# Tuning a nanobody against an archaeal CRM domain protein

The target is a CRM domain-containing protein from Archaea, and the sequence used here may be just one domain of it. The site combines a strand near its N-terminus, the loop that follows, and a neighbouring helix.

Target sequence: MVEHSLHIQLGKNGVTDNFIETLKLHFKNHGVVRISVLKSATRDKTELKKWCERILSGLGKNYTIKTIGYTVIVKKWRKDVRK

Starting nanobody (VHH): EVQLVESGGGVVQPGGSLRLSCAASGFTFSIGSMYWYRQAAGIERELIASISIDGSTDYVKSVKGRFTISRDNSENTMYLQMNSLRAEDTGLYYCAKEQVVGIDPRENIGGYELYWGQGTLVTVSS

Co-folded model of the target and the binder:
Amino acid sequence: MVEHSLHIQLGKNGVTDNFIETLKLHFKNHGVVRISVLKSATRDKTELKKWCERILSGLGKNYTIKTIGYTVIVKKWRKDVRK
Amino acid sequence: EVQLVESGGGVVQPGGSLRLSCAASGFTFSIGSMYWYRQAAGIERELIASISIDGSTDYVKSVKGRFTISRDNSENTMYLQMNSLRAEDTGLYYCAKEQVVGIDPRENIGGYELYWGQGTLVTVSS
């Protein structure tokens, strides 16, 4: 079975409330969202980690994140998978 | 070749209405959600409404109750009915459509990318 992920971008405005709303809407139809962090947004790994924490806080404990370079992969689970 | 063409933008007074259209052509598969985004000056594009192929709709809080997204799959056209327009609704309105691109055989996963129109300008003048 092919699982469909959606690729989106994160720009200089960073992780705003609207960005969190956007992710929630996309997760209604997708189990995985891949986020390309643009150069205009950040190339600071510390800032990227803070943004990932903000995304997880906004989405909930049934989501996980991993990063590959400046691509953030967010996955939705059916049950809470984090404390 | 895939193409999205928006139309229907213009100048309107607060409280007024506009109807935007987005004609899609050249897509290999008629699957995937469609979206309206808007871009106000100094702000990145923001998602405002979505519609899936089965007609399910979602809206962000700022437009819910005022905007209605709809889709005619037989004509590959999406609409946005905008009522009770406010000055903060001013901006470039883009339609976007999901399209399946590439399948990664190593992971047996298909991917969606968003394809974009060029935008139609909506100005709500006080």
């Amino acid at each position: 079975m092919v699982e469909h992920s959606l690729h989106i971008q994160l720009g200089k405005n960073g992780v705003t409330d609207n960005f969190i709303e956007t992710l929630k809407l996309h997760f209604k139809n997708h189990g995985v969202v891949r986020i390309s962090v643009l150069k205009s947004a950040t190339r600071d790994k510390t800032e990227l980690k803070k943004w990932c924490e903000r995304i997880l806080s906004g989405l909930g404990k049934n989501y996980t994140i991993k990063t590959i370079g400046y691509t953030v992969i967010v996955k939705k689970w059916r049950k809470d998978v984090r404390k | 070749e895939v193409q999205l063409v928006e139309s229907g933008g213009g100048v309107v007074q607060p409280g007024g209405s506009l109807r935007l259209s987005c004609a899609a052509s050249g897509f290999t598969f008629s699957i995937g959600s469609m979206y309206w985004y808007r871009q106000a000056a100094g702000i990145e594009r923001e998602l405002i409404a979505s519609i899936s192929i089965d007609g399910s709709t979602d809206y962000v809080k700022s437009v819910k109750g005022r905007f209605t997204i709809s889709r005619d799959n037989s004509e590959n056209t999406m609409y946005l009915q905008m009522n009770s327009l406010r000055a903060e609704d001013t901006g470039l309105y883009y339609c976007a459509k999901e399209q399946v691109v590439g399948i990664d055989p190593r992971e047996n996963i298909g991917g969606y990318e968003l394809y974009w129109g060029q935008g139609t300008l909506v100005t709500v003048s006080s």

Residues are numbered sequentially along each chain, without an antibody scheme. All structures and binding outcomes here are computed predictions, so experiments might tell a different story. Each mutant is built on the best design so far and compared with it.

## E98Q

Q: Does E98Q make the predicted binder–target association less stable?

A: Yes, it becomes far less stable, and the change is dropped. In the binder's CDR3 loop, Glu98 rests against target Leu6 and His30 and hydrogen-bonds to that histidine. With glutamine, the nanobody cannot be placed reliably on the target. Glutamine has nearly the same shape, so the loss may reflect its missing charge or different hydrogen bonding.

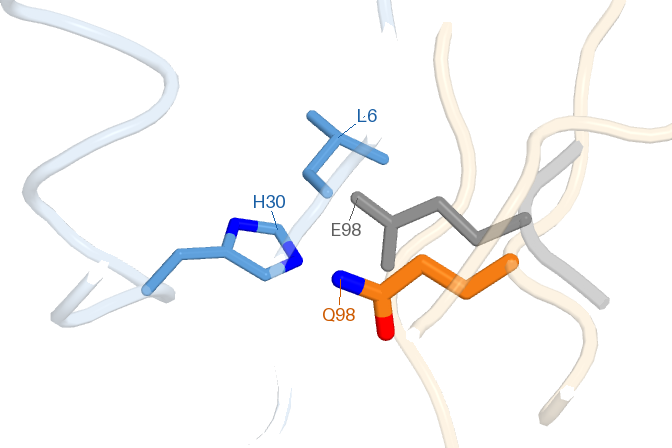
E98Q with target Leu6 and His30; in the close-ups, old side chains are gray, new ones orange and target residues blue. These views use one predicted model apiece and draw its polar contacts as dashes; the discussion ignores those that don't recur across predictions.

## Y35F

Q: Compared with the best design so far, does Y35F improve predicted binding?

A: No, predicted binding declines sharply, so the starting design stays. Binder Tyr35, in CDR1, lies against target His26. Phenylalanine keeps the ring and removes only the hydroxyl, yet no trustworthy complex emerges. The contact with His26 does not by itself explain so large an effect.

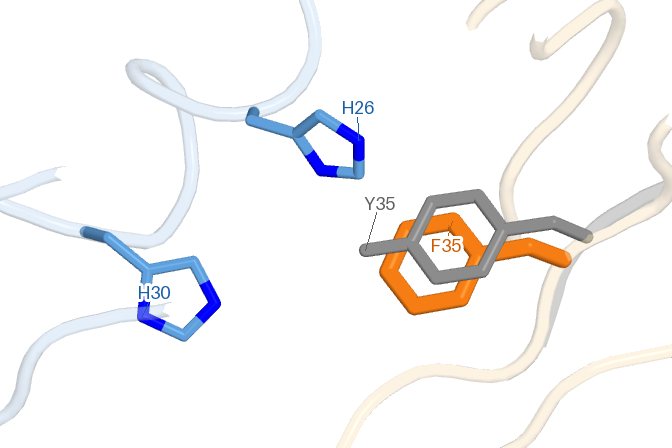
Y35F with target His26 and His30.

## G110S

Q: Does the G110S mutant enhance modelled binding?

A: No, modelled binding is essentially unaltered, and glycine stays. Binder Gly110, in CDR3, forms backbone-to-backbone hydrogen bonds with Glu3 and Ser5 of the target strand. Serine keeps them and adds nothing, which suggests that this pairing does not need glycine's flexibility.

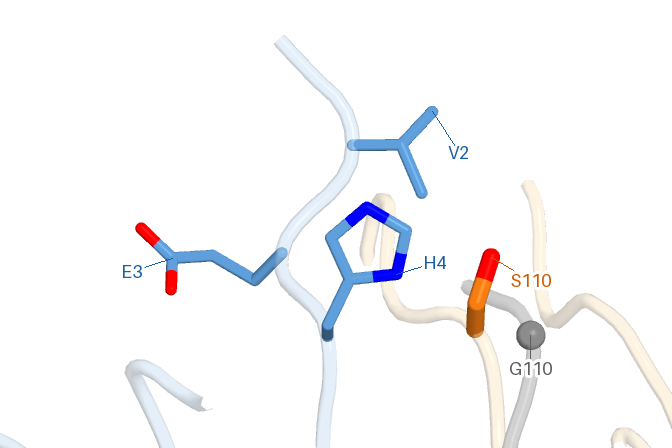
G110S with target Val2, Glu3 and His4.

## G111R

Q: Does G111R make the computed association less stable?

A: No, it becomes more stable, and G111R is carried forward. Gly111 in the binder's CDR3 only grazes target Ser5. The arginine sits near target Arg34, a meeting of like charges that does not explain a gain.

Elsewhere, binder Leu47 gains a backbone hydrogen bond to target Asn18, and binder Ile109 settles against target Glu3. The benefit may therefore be indirect, perhaps through a shift in the loop's shape.

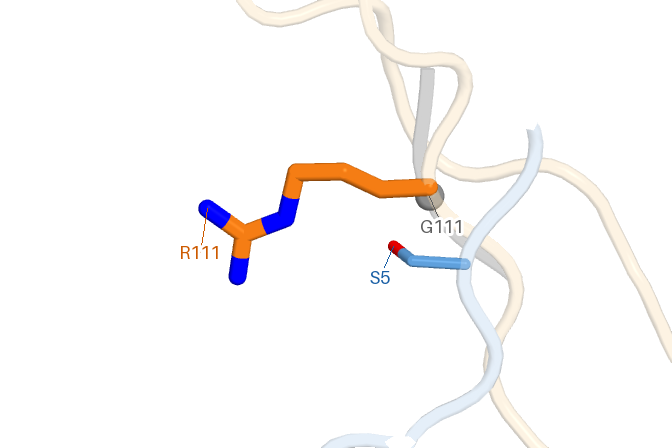
G111R with target Ser5.

## E113M

Q: Is E113M predicted to bind better than the best design so far?

A: No, predicted binding falls steeply, and the change is discarded. Binder Glu113, in CDR3, touches target His7 and hydrogen-bonds to it. The methionine mutant has no dependable bound arrangement. Methionine offers length but neither charge nor a good hydrogen-bond acceptor, so it is probably a poor substitute beside this histidine.

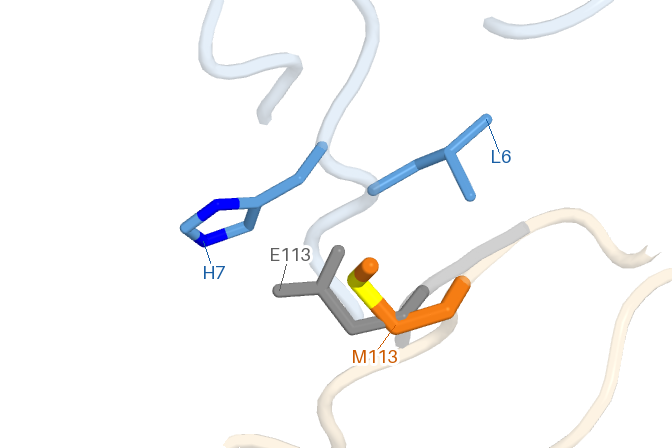
E113M with target Leu6 and His7.

## S33I

Q: Is S33I expected to enhance binding?

A: No, expected binding is about the same, so serine remains. Binder Ser33, in CDR1, hydrogen-bonds to target Asn29 at the end of the helix. Isoleucine has no hydroxyl and leans on that residue instead, apparently an even trade.

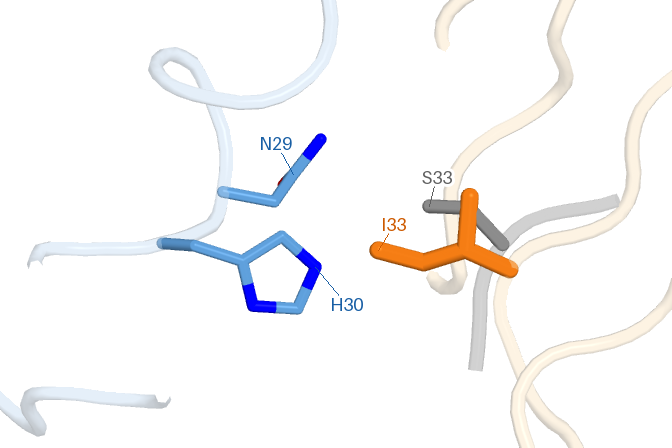
S33I with target Asn29 and His30.

## S50F+E98Q

Q: Does S50F+E98Q destabilize the modelled complex?

A: Yes, it becomes much less stable, and neither change is kept. Binder Ser50, in CDR2, only brushes target Leu25, while binder Glu98 touches and hydrogen-bonds to target His30. The double mutant cannot be positioned with confidence. E98Q alone is very damaging in the starting design and could account for this, leaving the phenylalanine's effect unknown.

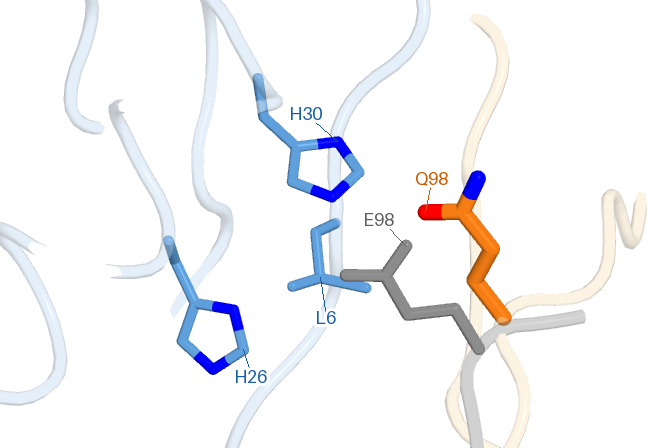
The E98Q change with target Leu6, His26 and His30.

## G110Y+Y112M

Q: Against the best design so far, does G110Y+Y112M improve computed binding?

A: No, computed binding is on a par, and the pair is not adopted. Both CDR3 positions keep their backbone pairing with the target strand. The new Tyr110 adds contact with target His4. Binder Tyr112 lies against target His4, Leu6 and His30, whereas Met112 touches His4, Ser5 and Leu6.

Binder Ser33 also loses its hydrogen bond to target Asn29, and binder Glu98 its packing against target His30. Gains and losses may cancel, but this mutant cannot separate them.

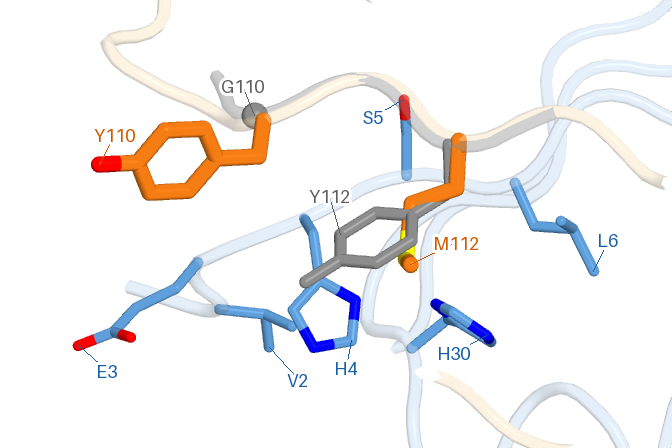
G110Y+Y112M with target Val2, Glu3, His4, Ser5, Leu6 and His30.

## E113N

Q: Does the E113N mutant enhance predicted binding?

A: No, it greatly reduces predicted binding, so binder Glu113 stays, along with its hydrogen bond to target His7. With asparagine in this CDR3 position, no credible complex forms. Asparagine is polar, but shorter than glutamate and neutral. Together with the methionine result, this suggests that the position needs glutamate's combination of reach and a charged acceptor.

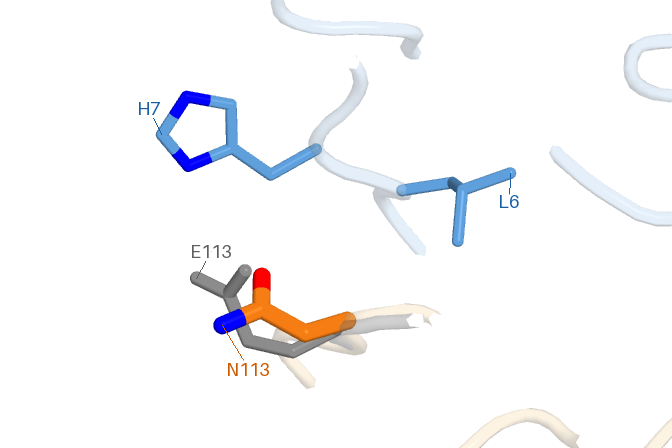
E113N with target Leu6 and His7.

## E98P+V100M

Q: Does E98P+V100M make the predicted association less stable?

A: No, it becomes more stable, and both CDR3 changes join G111R. Binder Pro98 gives up glutamate's hydrogen bond to target His30 but nestles against both His30 and Leu6. Binder position 100 makes no lasting target contact as either valine or methionine.

Nearby, binder Tyr35 gains hydrogen bonds to target Asn29 and His30, while binder Ser33 trades its bond to Asn29 for simple contact. Backbone bonds from binder Leu47 to target Asn18 and from binder Gly110 to target Glu3 disappear. Position 98 evidently can do without a charge here. Proline's compact ring may suit the spot, though neither change can take the credit alone.

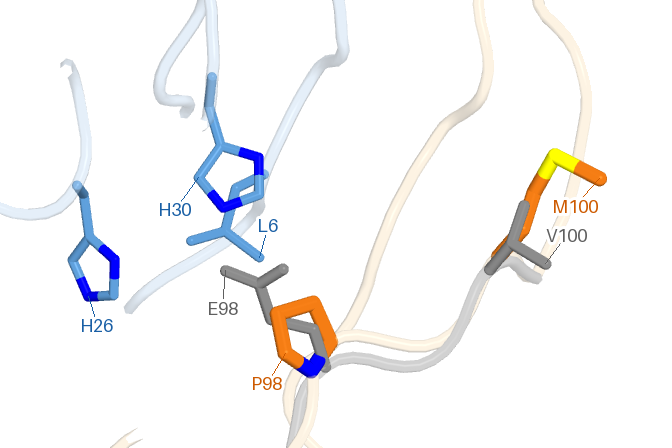
E98P+V100M with target Leu6, His26 and His30.

## S33Q

Q: Does S33Q improve modelled binding over the best design so far?

A: No, modelled binding declines, and serine is retained. Either side chain at this CDR1 position touches target Asn29. Binder Gly110 regains its backbone bond to target Glu3, and binder Tyr112 gains contact with target His30. However, hydrogen bonds are lost from binder Tyr35 to target Asn29 and from binder Glu44 to the backbone of target Asn13. The longer glutamine may nudge its neighbours out of place.

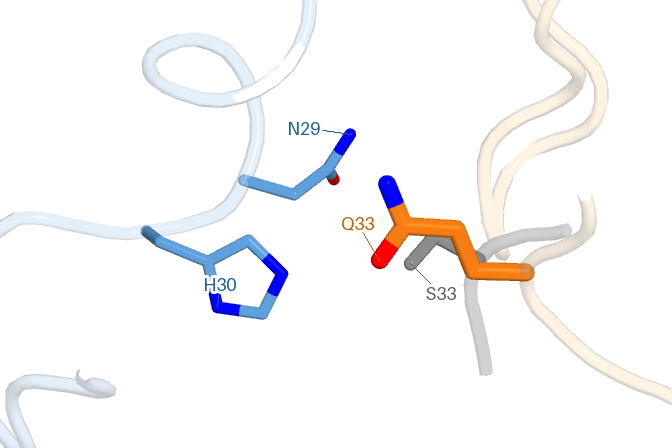
S33Q with target Asn29 and His30.

## P98Y

Q: Does P98Y enhance computed binding?

A: No, it reduces computed binding severely, so proline stays. Pro98 in the binder's CDR3 fits against target Leu6 and His30, while the tyrosine mutant finds no convincing placement. The large ring may crowd this spot or disturb the loop. Size cannot be the only concern here, since glutamine also fares badly.

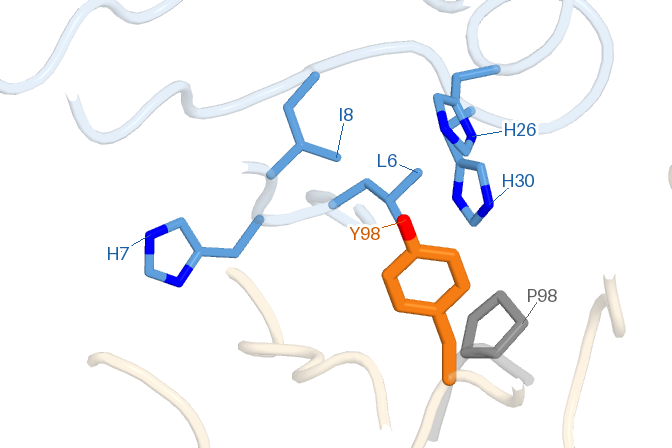
P98Y with target Leu6, His7, Ile8, His26 and His30.

## G110Y

Q: Does G110Y make the modelled association less stable?

A: No, it becomes more stable, and G110Y is carried forward. At this stage, binder Gly110 pairs only with the backbone of target Ser5. Tyrosine pairs with both Glu3 and Ser5 and lies against target Val2 and His4. Binder Asn108 gains a backbone bond to target Glu3, and binder Tyr112 reaches target His30. In exchange, binder Tyr35 loses its hydrogen bonds to target Asn29 and His30, and binder Glu44 its bond to the backbone of target Gly11.

The aromatic ring probably covers surface that glycine and serine cannot reach. Its earlier neutral showing may reflect the accompanying Y112M or the different residues at 98 and 100.

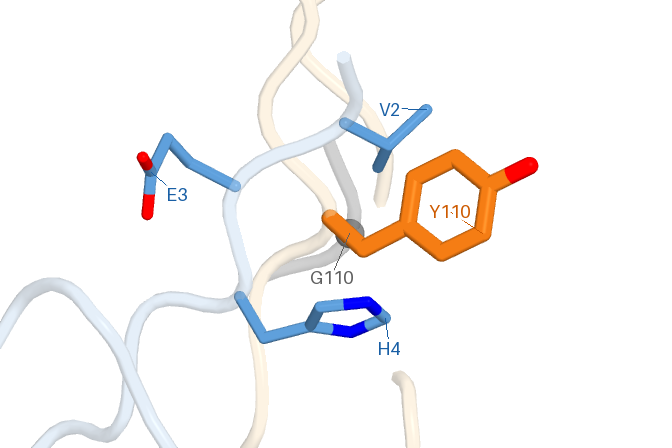
G110Y with target Val2, Glu3 and His4.

## S52I

Q: Compared with the best design so far, is S52I expected to bind better?

A: No, expected binding drops by a wide margin, and the change is left behind. Binder Ser52, in CDR2, hydrogen-bonds to target Asn29, which isoleucine scarcely contacts. Binder Ser33 picks up a bond to Asn29, binder Glu44 bonds to the backbone of target Gly11, and binder Lys61 meets target Glu21. These gains do not compensate, suggesting that a small polar side chain matters at 52.

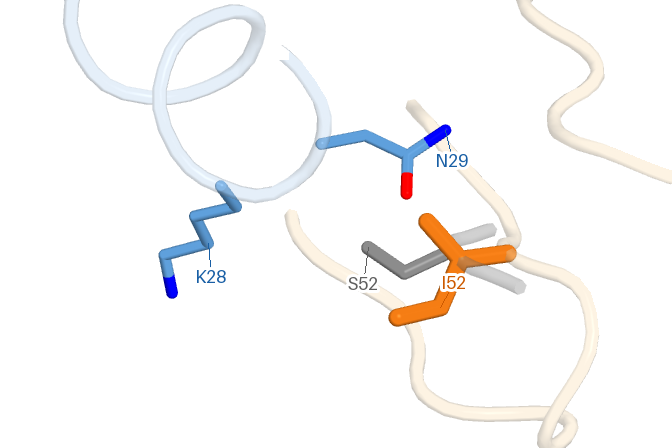
S52I with target Lys28 and Asn29.

## Y35F in a different background

Q: Does Y35F enhance predicted binding in the current design?

A: No, predicted binding is roughly unchanged, and tyrosine stays. Binder Tyr35 now hydrogen-bonds to target His26 as well as resting against it, and phenylalanine keeps only the packing. Binder Glu44 gains a bond to the backbone of target Gly11, and binder Arg111 comes near the like-charged target Arg34.

The same change is very costly in the starting design. Perhaps the altered CDR3 now holds the target well enough to spare the hydroxyl.

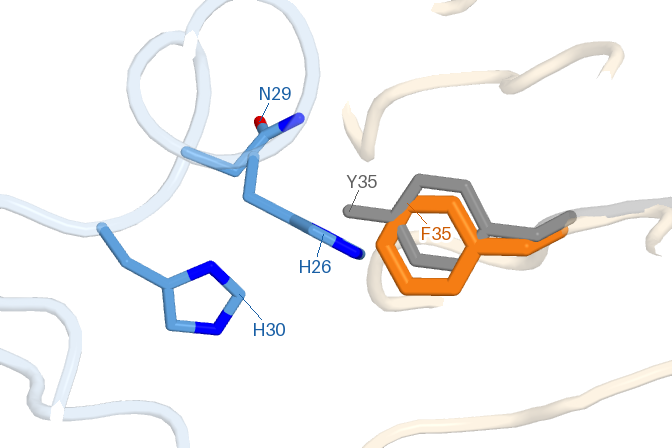
Y35F with target His26, Asn29 and His30.

## I109R+R111T

Q: Does I109R+R111T make the computed association less stable?

A: Yes, it becomes less stable, and neither change is kept. In the binder's CDR3, Ile109 only skims target Glu3 and Ser5, and Arg111 hardly meets Ser5. Both replacements make fuller contact, Arg109 with target Glu3 and Ser5, and Thr111 with target His7.

However, binder Tyr112 loses its packing against target Ser5, and binder Glu113 its hydrogen bond to target His7. The latter loss may matter most, given how sensitive position 113 is, but it cannot be pinned on either change.

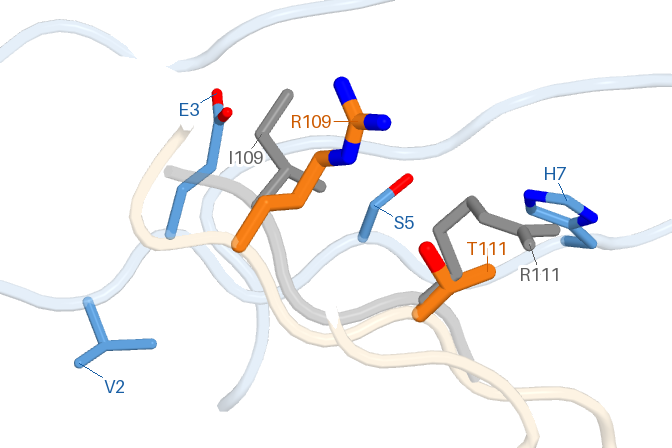
I109R+R111T with target Val2, Glu3, Ser5 and His7.

## The resulting design

The best design overall carries E98P+V100M+G110Y+G111R. It is predicted to bind far better than the starting nanobody, with a confidently modelled interface.

Final sequence: EVQLVESGGGVVQPGGSLRLSCAASGFTFSIGSMYWYRQAAGIERELIASISIDGSTDYVKSVKGRFTISRDNSENTMYLQMNSLRAEDTGLYYCAKPQMVGIDPRENIYRYELYWGQGTLVTVSS

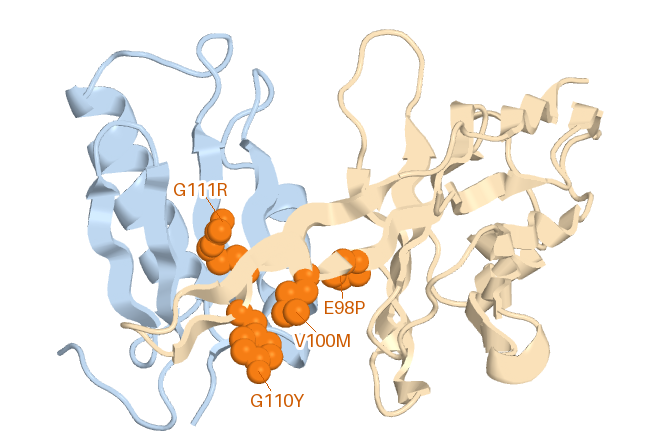
The whole final complex, with the target pale blue, the binder pale orange and side chains that differ from the start as orange spheres.

## What this target wants from a binder

Along the target strand, the predictions favor a CDR3 that pairs backbone to backbone, using binder Asn108, Tyr110 and Tyr112 against target Glu3, Ser5 and His7. They prefer an aromatic ring at binder position 110 to cover target Val2 and His4, and glutamate at 113 to bond with target His7. In the binder, arginine beats glycine at 111 for unclear reasons, and compact Pro98 does well in company with Met100.

Along the helix, they favor a small hydrogen-bonding serine at binder position 52, facing target Asn29. Binder Tyr35 supplies a ring against target His26, and the value of its hydroxyl depends on the background. Other contacts persist from start to finish but go untested: binder Leu47 against target Thr22 and Leu25, binder Asp58 in a salt bridge with target Lys28, and binder Glu44 on the loop around target Lys12.

The binder changes that the predictions disfavor are glutamine or tyrosine at 98, methionine or asparagine at 113, isoleucine at 52 and, less severely, glutamine at 33 and I109R+R111T. Added packing appears most useful when it leaves the hydrogen bonds of binder Ser52 and Glu113 intact.